Researcher: How does one small binder satisfy a greasy helix, the exposed backbone of a strand and polar, charged loops all at once? That is the problem this site poses on an X8 domain-containing protein from Pentapetalae.

The target sequence is: MPIRIMLLLLLMSIIPPKSAGEFEQWCIADEQTPDDELQAAMDWACGSGGADCGMIQANRACYFPNTMTNHASYAFNDYFQKLKHKGGSCNFRGAAIITELDPSYNNCRYEFIP

The starting minibinder, of 72 residues, is: MDPYLRILEEILERDPELRRDFEEMVAAKGTREFNLKDDRFVRNLKAYMRRHGIPKSIFYEVVDRLNALLSQ

Predicted structure:
Amino acid sequence: MPIRIMLLLLLMSIIPPKSAGEFEQWCIADEQTPDDELQAAMDWACGSGGADCGMIQANRACYFPNTMTNHASYAFNDYFQKLKHKGGSCNFRGAAIITELDPSYNNCRYEFIP
Amino acid sequence: MDPYLRILEEILERDPELRRDFEEMVAAKGTREFNLKDDRFVRNLKAYMRRHGIPKSIFYEVVDRLNALLSQ
Repeated sequence: MPIRIMLLLLLMSIIPPKSAGEFEQWCIADEQTPDDELQAAMDWACGSGGADCGMIQANRACYFPNTMTNHASYAFNDYFQKLKHKGGSCNFRGAAIITELDPSYNNCRYEFIP
Repeated sequence: MDPYLRILEEILERDPELRRDFEEMVAAKGTREFNLKDDRFVRNLKAYMRRHGIPKSIFYEVVDRLNALLSQ
């Protein structure tokens, strides 16, 4: 492999971070993603990804609306908030997007962890 | 050499706009803008591969390897 991608990544490690402050961002499902891809990404996030997916179970605050998009959004954000400073990302193989609008609704609270 | 990262590099040489998206994402590491630019790059890479008939399984492998490098 040409080392050009590796060189760019190595240069990231020596470039000082910009002085921008942390801003409130949440990671939610991209509504255009097919349900089978959302299911696979959510299964990973809830399982080995370490997200706490208890709130999207039946009779819990984030269950309704009962759609793959809604459940995946909660799982993606729980993963992202816990892991974003430890290498976790919001790309989920193209299944997720970043929003700067708080996606919480009714009793379903989406955490933001600074 | 990782063959999936070689595929990515060939794509970036052929598509200047996707290369720009990649370079902007790398330059934004450690800033608020990184996650937005990472999402944009991955979506645009997916669209590129779909347009060019590259199987989804290859897209997944490329993204997984790139994510591993970016997490270092």

Modeller: All structures and binding outcomes here are computed predictions, with no experimental measurement behind them. Each variant is compared with the parent, meaning the best design so far.

Researcher: What does Asp39Asn do?

Modeller: It is predicted to boost binding and is carried forward. In binder helix 3, Asp39 rests against target Ile97 and hydrogen-bonds to the Ile98 backbone. Asparagine keeps both contacts and adds a bond to the target's Cys90 backbone, probably because an amide can donate hydrogen bonds as well as accept them.

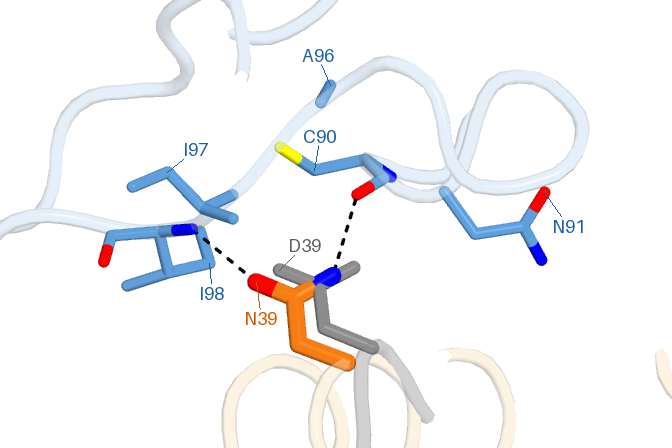
Asp39Asn, with the old side chain gray, the new one orange, and target residues including Cys90, Ile97 and Ile98 blue. Each close-up shows one of several predicted models, with close polar atoms joined by dashes; the text goes by what most predictions agree on, which may be fewer bonds.

Researcher: And Asp38His+Asn39Lys+Val42His?

Modeller: A large predicted loss. In the parent, Asp38 and Val42 meet target Asn91, while Asn39 bonds to the target backbone. The variant has no reliable placement. Larger side chains may crowd this face of helix 3, but no single swap can be blamed.

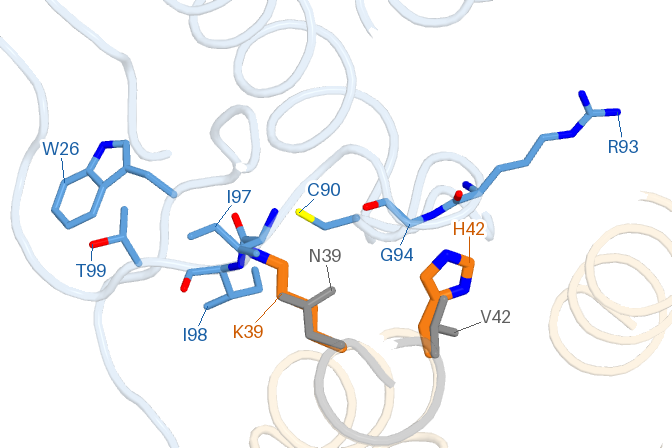
Asn39Lys and Val42His, laid onto the parent's pose near target Cys90, Arg93 and Ile98.

Researcher: How about Arg32Asn+Asp38Tyr+Phe59Glu?

Modeller: Predicted affinity decreases sharply, and the docking becomes uncertain. The original residues touch target Phe23, Asn91 and Arg93, respectively. Glutamate might seem a natural partner for that arginine, but any benefit or harm is hidden among the three swaps.

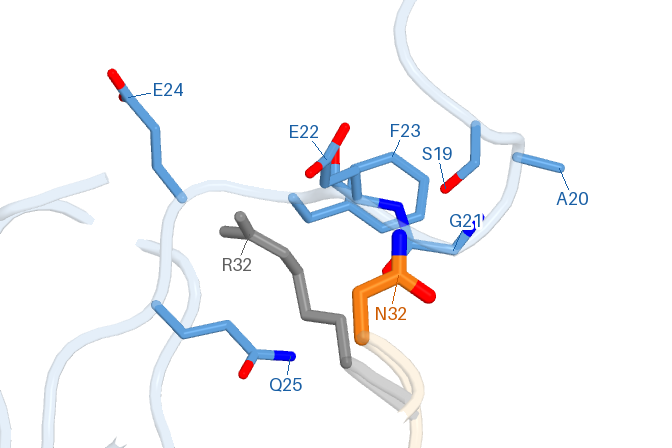
Arg32Asn, laid onto the parent's pose near target Phe23 and Gln25.

Researcher: What happens with Arg32Lys+Lys46Ile?

Modeller: It is far inferior by the score, with no dependable pose. Isoleucine cannot make Lys46's salt bridge to target Glu37, and lysine lacks the flat guanidinium that may suit Arg32 to target Phe23. Either could matter.

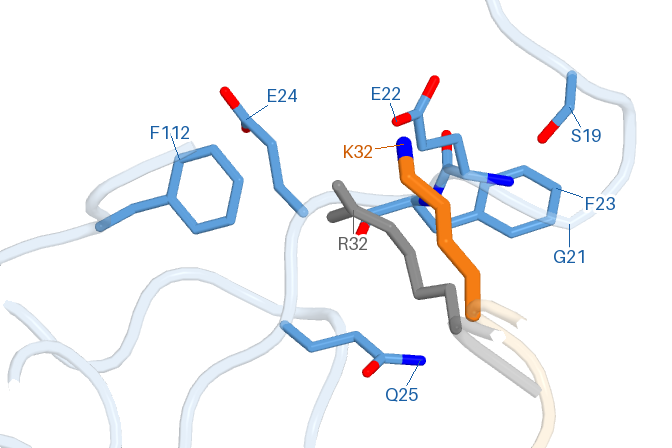
Arg32Lys, laid onto the parent's pose beside target Glu22 and Phe23.

Researcher: And Arg32Val alone?

Modeller: That is predicted to diminish binding. This loop residue leaves target Phe23 for Gln25, which it touches and hydrogen-bonds through its backbone. Arginine's reach or charge seems to be worth more.

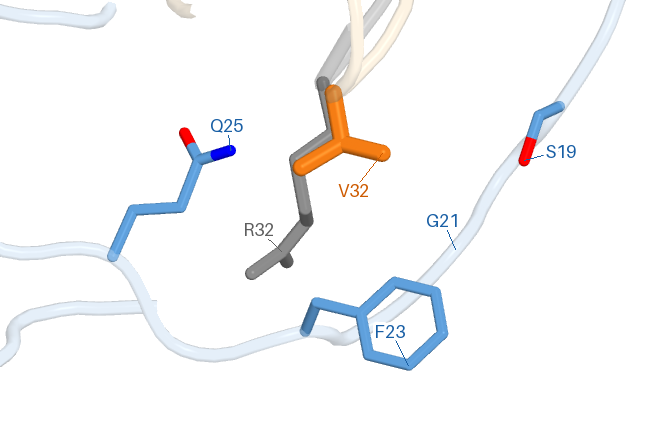
Arg32Val near target Phe23 and Gln25, with the parent laid onto the new pose.

Researcher: What about Leu36Pro+Val42Glu+Asp64Thr?

Modeller: A steep predicted loss, leaving the binding mode unresolved. The parent's Leu36 and Val42 contact target Ile98 and Asn91, and its Asp64 pairs with target Arg93. Proline may distort helix 3, and threonine removes the pairing charge, though their effects cannot be separated.

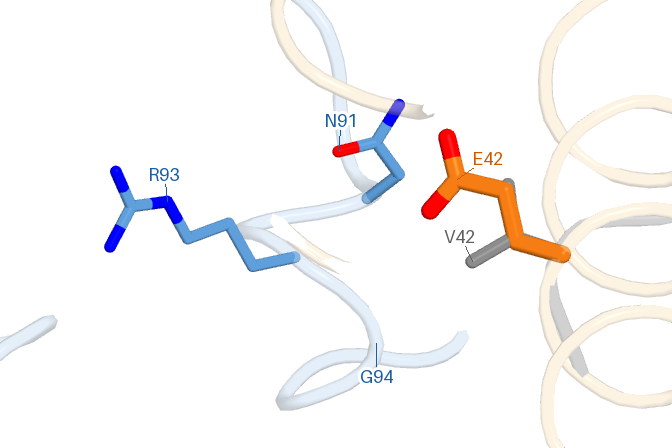
Val42Glu, laid onto the parent's pose near target Asn91 and Arg93.

Researcher: And Asn39Gln+Lys46Asp+Tyr60His?

Modeller: Predicted affinity decreases greatly, and no trustworthy complex emerges. Glutamine may overshoot Asn39's backbone partners, aspartate puts a like charge near target Glu37, and histidine shrinks the ring lying against target Arg93. Any of these could contribute.

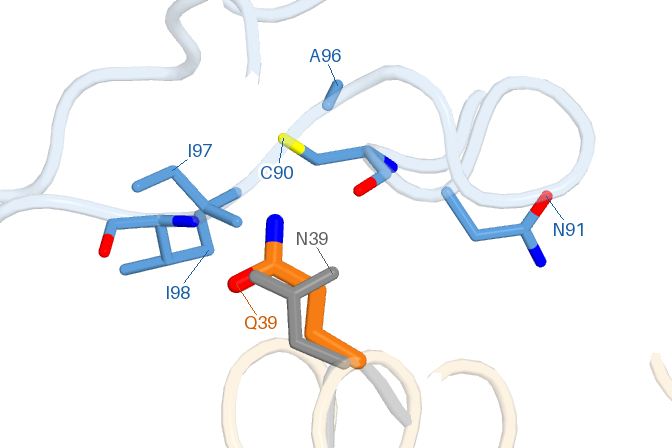
Asn39Gln, laid onto the parent's pose near target Cys90 and Ile98.

Researcher: What does Leu70Asn give?

Modeller: A large predicted gain, making it the new parent. Near the end of helix 4, the parent's Leu70 has no consistent partner, whereas asparagine settles against target Met12. Binder Met1, Leu5 and Arg19 also pick up target Met6, Leu9 and Ile5, respectively. The benefit may therefore come from better seating along the target's hydrophobic helix.

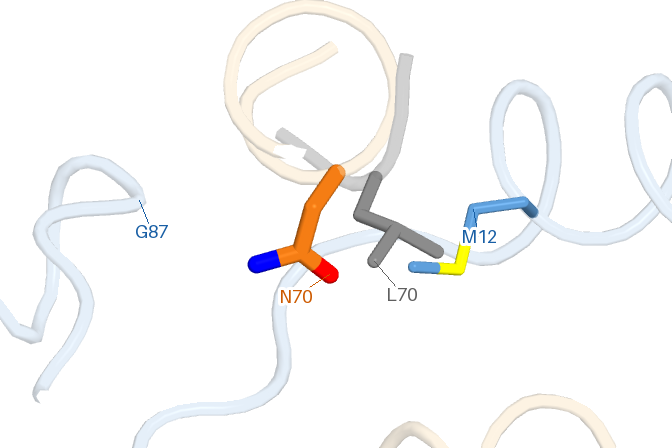
Leu70Asn near target Met12 and Gly87, with the earlier parent laid onto the new pose.

Researcher: How does Val63Asp fare?

Modeller: It is predicted to diminish binding severely, and the binder cannot be placed with confidence. Val63, in helix 4, lies against target Arg93. An acid looks complementary, but binder Asp64 already supplies one, and aspartate may be costly to strip of water here.

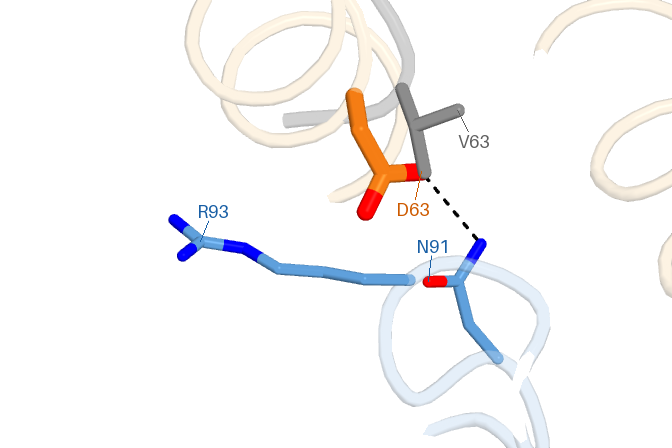
Val63Asp beside target Asn91 and Arg93.

Researcher: And Lys29Arg?

Modeller: It is inferior by the score. Both residues hydrogen-bond from the binder loop to the backbone of target Met12 and Ile15, but arginine trades packing against Ile15 for Pro17. Binder Val26 also moves from target Leu8 to Met12, and binder Met25 and Leu69 lose contacts, suggesting that the broader tip disturbs the local fit.

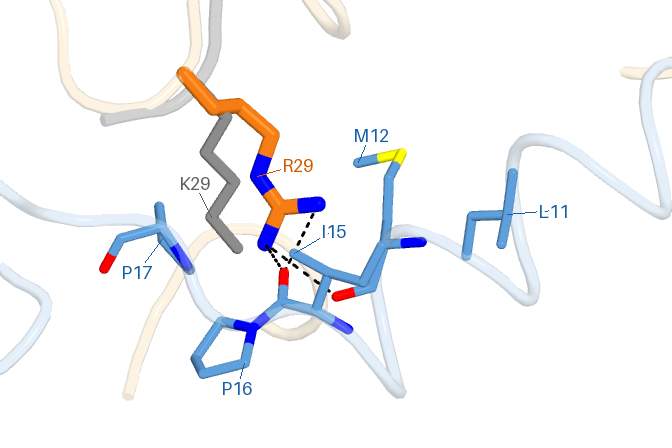
Lys29Arg among target Met12, Ile15 and Pro17.

Researcher: What about Val63Gln?

Modeller: A large predicted loss, with no settled pose. Since a neutral replacement also fares badly, charge alone cannot explain this position. The contact with target Arg93 appears to favor a compact, nonpolar side chain.

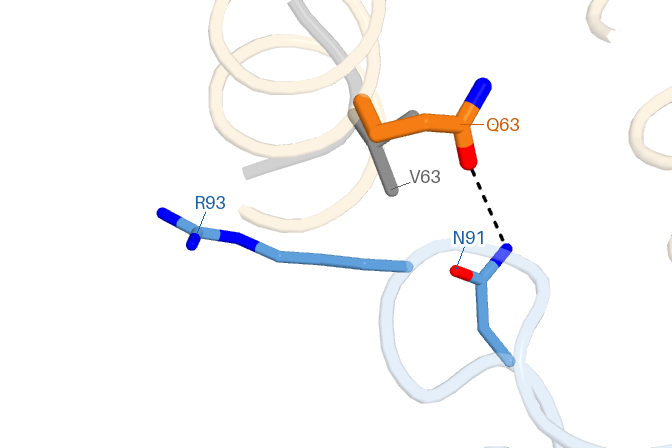
Val63Gln beside target Asn91 and Arg93.

Researcher: And Asn35His+Leu36Met?

Modeller: Predicted affinity increases, so both helix 3 swaps are kept. His35 retains the contacts with target Phe80 and Ile98 but drops a hydrogen bond to Gln25, while Met36 only grazes target Ile98, which leucine pressed against. Elsewhere, binder Glu23 gains a salt bridge to target Arg4, binder Arg43 loses one to target Asp30, and binder Met1 leaves target Met6. A ring may suit Phe80, but these mixed changes do not clearly explain the gain.

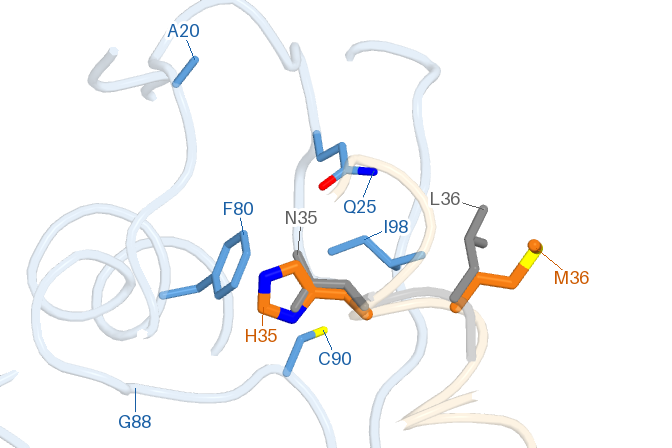
Asn35His+Leu36Met near target Gln25, Phe80 and Ile98.

Researcher: What comes of Leu5Ile+Lys56Leu+Ser71Met?

Modeller: It is superior by the score and becomes the parent. In helix 1, binder Ile5 sits against target Leu9, which leucine only brushed. Leu56 gives up a salt bridge to target Glu37, and Met71 touches target Gly87 as serine did. Other contacts along the target helix come and go. Better nonpolar packing is plausible, but the credit cannot be divided from this variant.

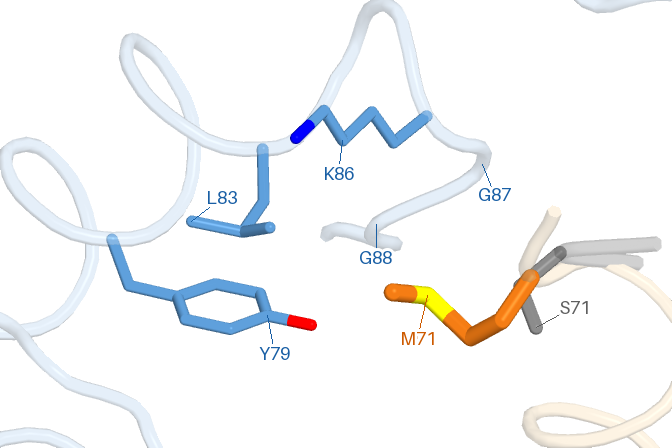
Ser71Met near target Tyr79, Leu83 and Gly87.

Researcher: And Thr31Leu?

Modeller: Predicted affinity decreases sharply. Thr31, in a binder loop, scarcely reaches target Phe23, whereas leucine engages target Ile15 and His85 in a shifted pose. Binder Leu8 and Glu9 lose target Ile5, and binder Phe22 loses target Leu8. Although Glu9 finds new partners, the added hydrophobic bulk seems to draw the binder out of a better arrangement.

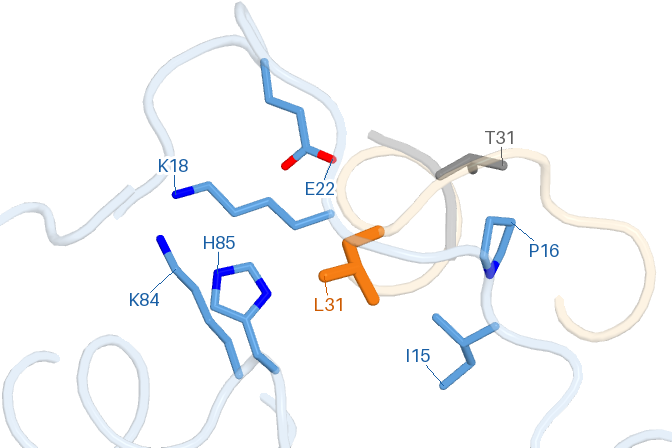
Thr31Leu near target Ile15 and His85, with the parent laid onto the new pose.

Researcher: How about His35Ile+Asn70Leu+Met71Ser?

Modeller: It is far inferior by the score, and its placement is uncertain. It removes the ring beside target Phe80 and Ile98 while reversing two earlier swaps near target Met12 and Gly87, so both patches may suffer.

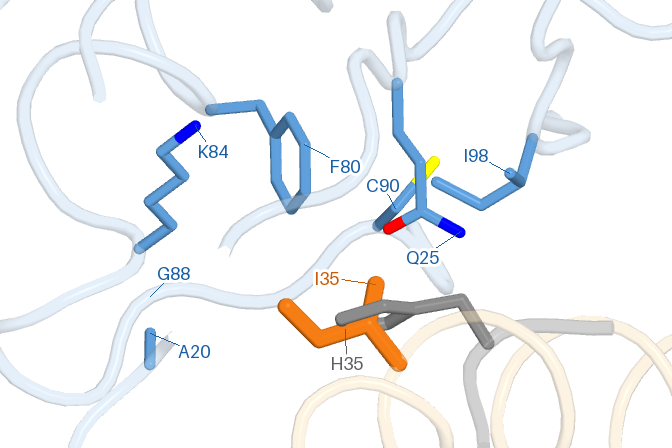
His35Ile near target Phe80 and Ile98.

Researcher: And Asn70Leu by itself?

Modeller: A predicted loss, though smaller than with all three swaps. Leucine contacts target Leu9 in place of Met12 and Gly87. Helix 1 gains contacts, but binder Lys29 loses its backbone hydrogen bonds and Val26 leaves target Leu8. This supports the idea that Asn70 helps seat the wider interface.

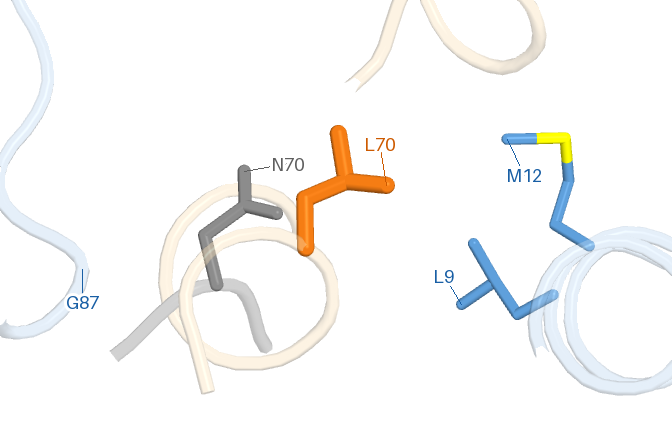
Asn70Leu among target Leu9, Met12 and Gly87.

Researcher: What does Met71Gln do?

Modeller: It is predicted to diminish binding. Either residue in the binder's tail touches target Gly87, but with glutamine, binder Leu69 loses target Met12. The side chains are similar in length, so methionine's nonpolar character probably helps.

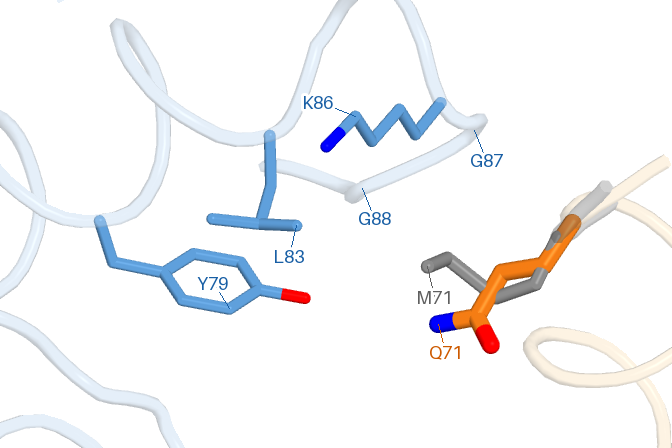
Met71Gln near target Tyr79, Leu83 and Gly87.

Researcher: Which design is best overall?

Modeller: The one carrying Leu5Ile+Asn35His+Leu36Met+Asp39Asn+Lys56Leu+Leu70Asn+Ser71Met. It is far superior to the start by the score, with a confidently modelled interface.

Its sequence is: MDPYIRILEEILERDPELRRDFEEMVAAKGTREFHMKDNRFVRNLKAYMRRHGIPLSIFYEVVDRLNALNMQ

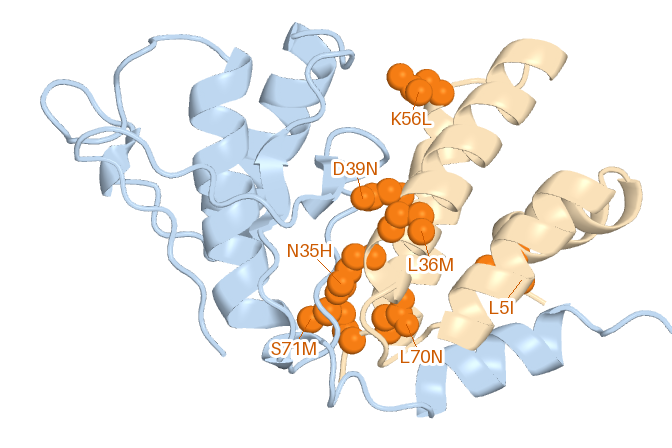
The final complex, with the target pale blue, the binder pale orange and side chains differing from the start as orange spheres.

Researcher: So what does this target want from a binder?

Modeller: Along the target's hydrophobic helix, the predictions favor nonpolar packing from binder Ile5, Leu8, Phe22, Val26 and Leu69, together with two polar residues, Lys29 and Asn70. At binder position 39 they favor a short amide, which in the final model bonds to the backbone of target Cys90, Ala96 and Ile98. Target Arg93 is cradled by binder Phe59, Tyr60 and compact Val63, with Asp64 supplying the countercharge. The favored design also keeps Arg32 at target Phe23 and Glu100, and Met71 at target Gly87. Binder His35 at target Phe80, Asp38 at target Asn91 and Lys46 at target Glu37 look useful, though they change only in combinations.

The predictions argue against polar replacements for binder Val63, leucine at 31 or 70, valine at 32, arginine at 29 and glutamine at 71. They favor side chains that preserve the seating of the whole binder over ones that merely match a neighbor's charge or greasiness.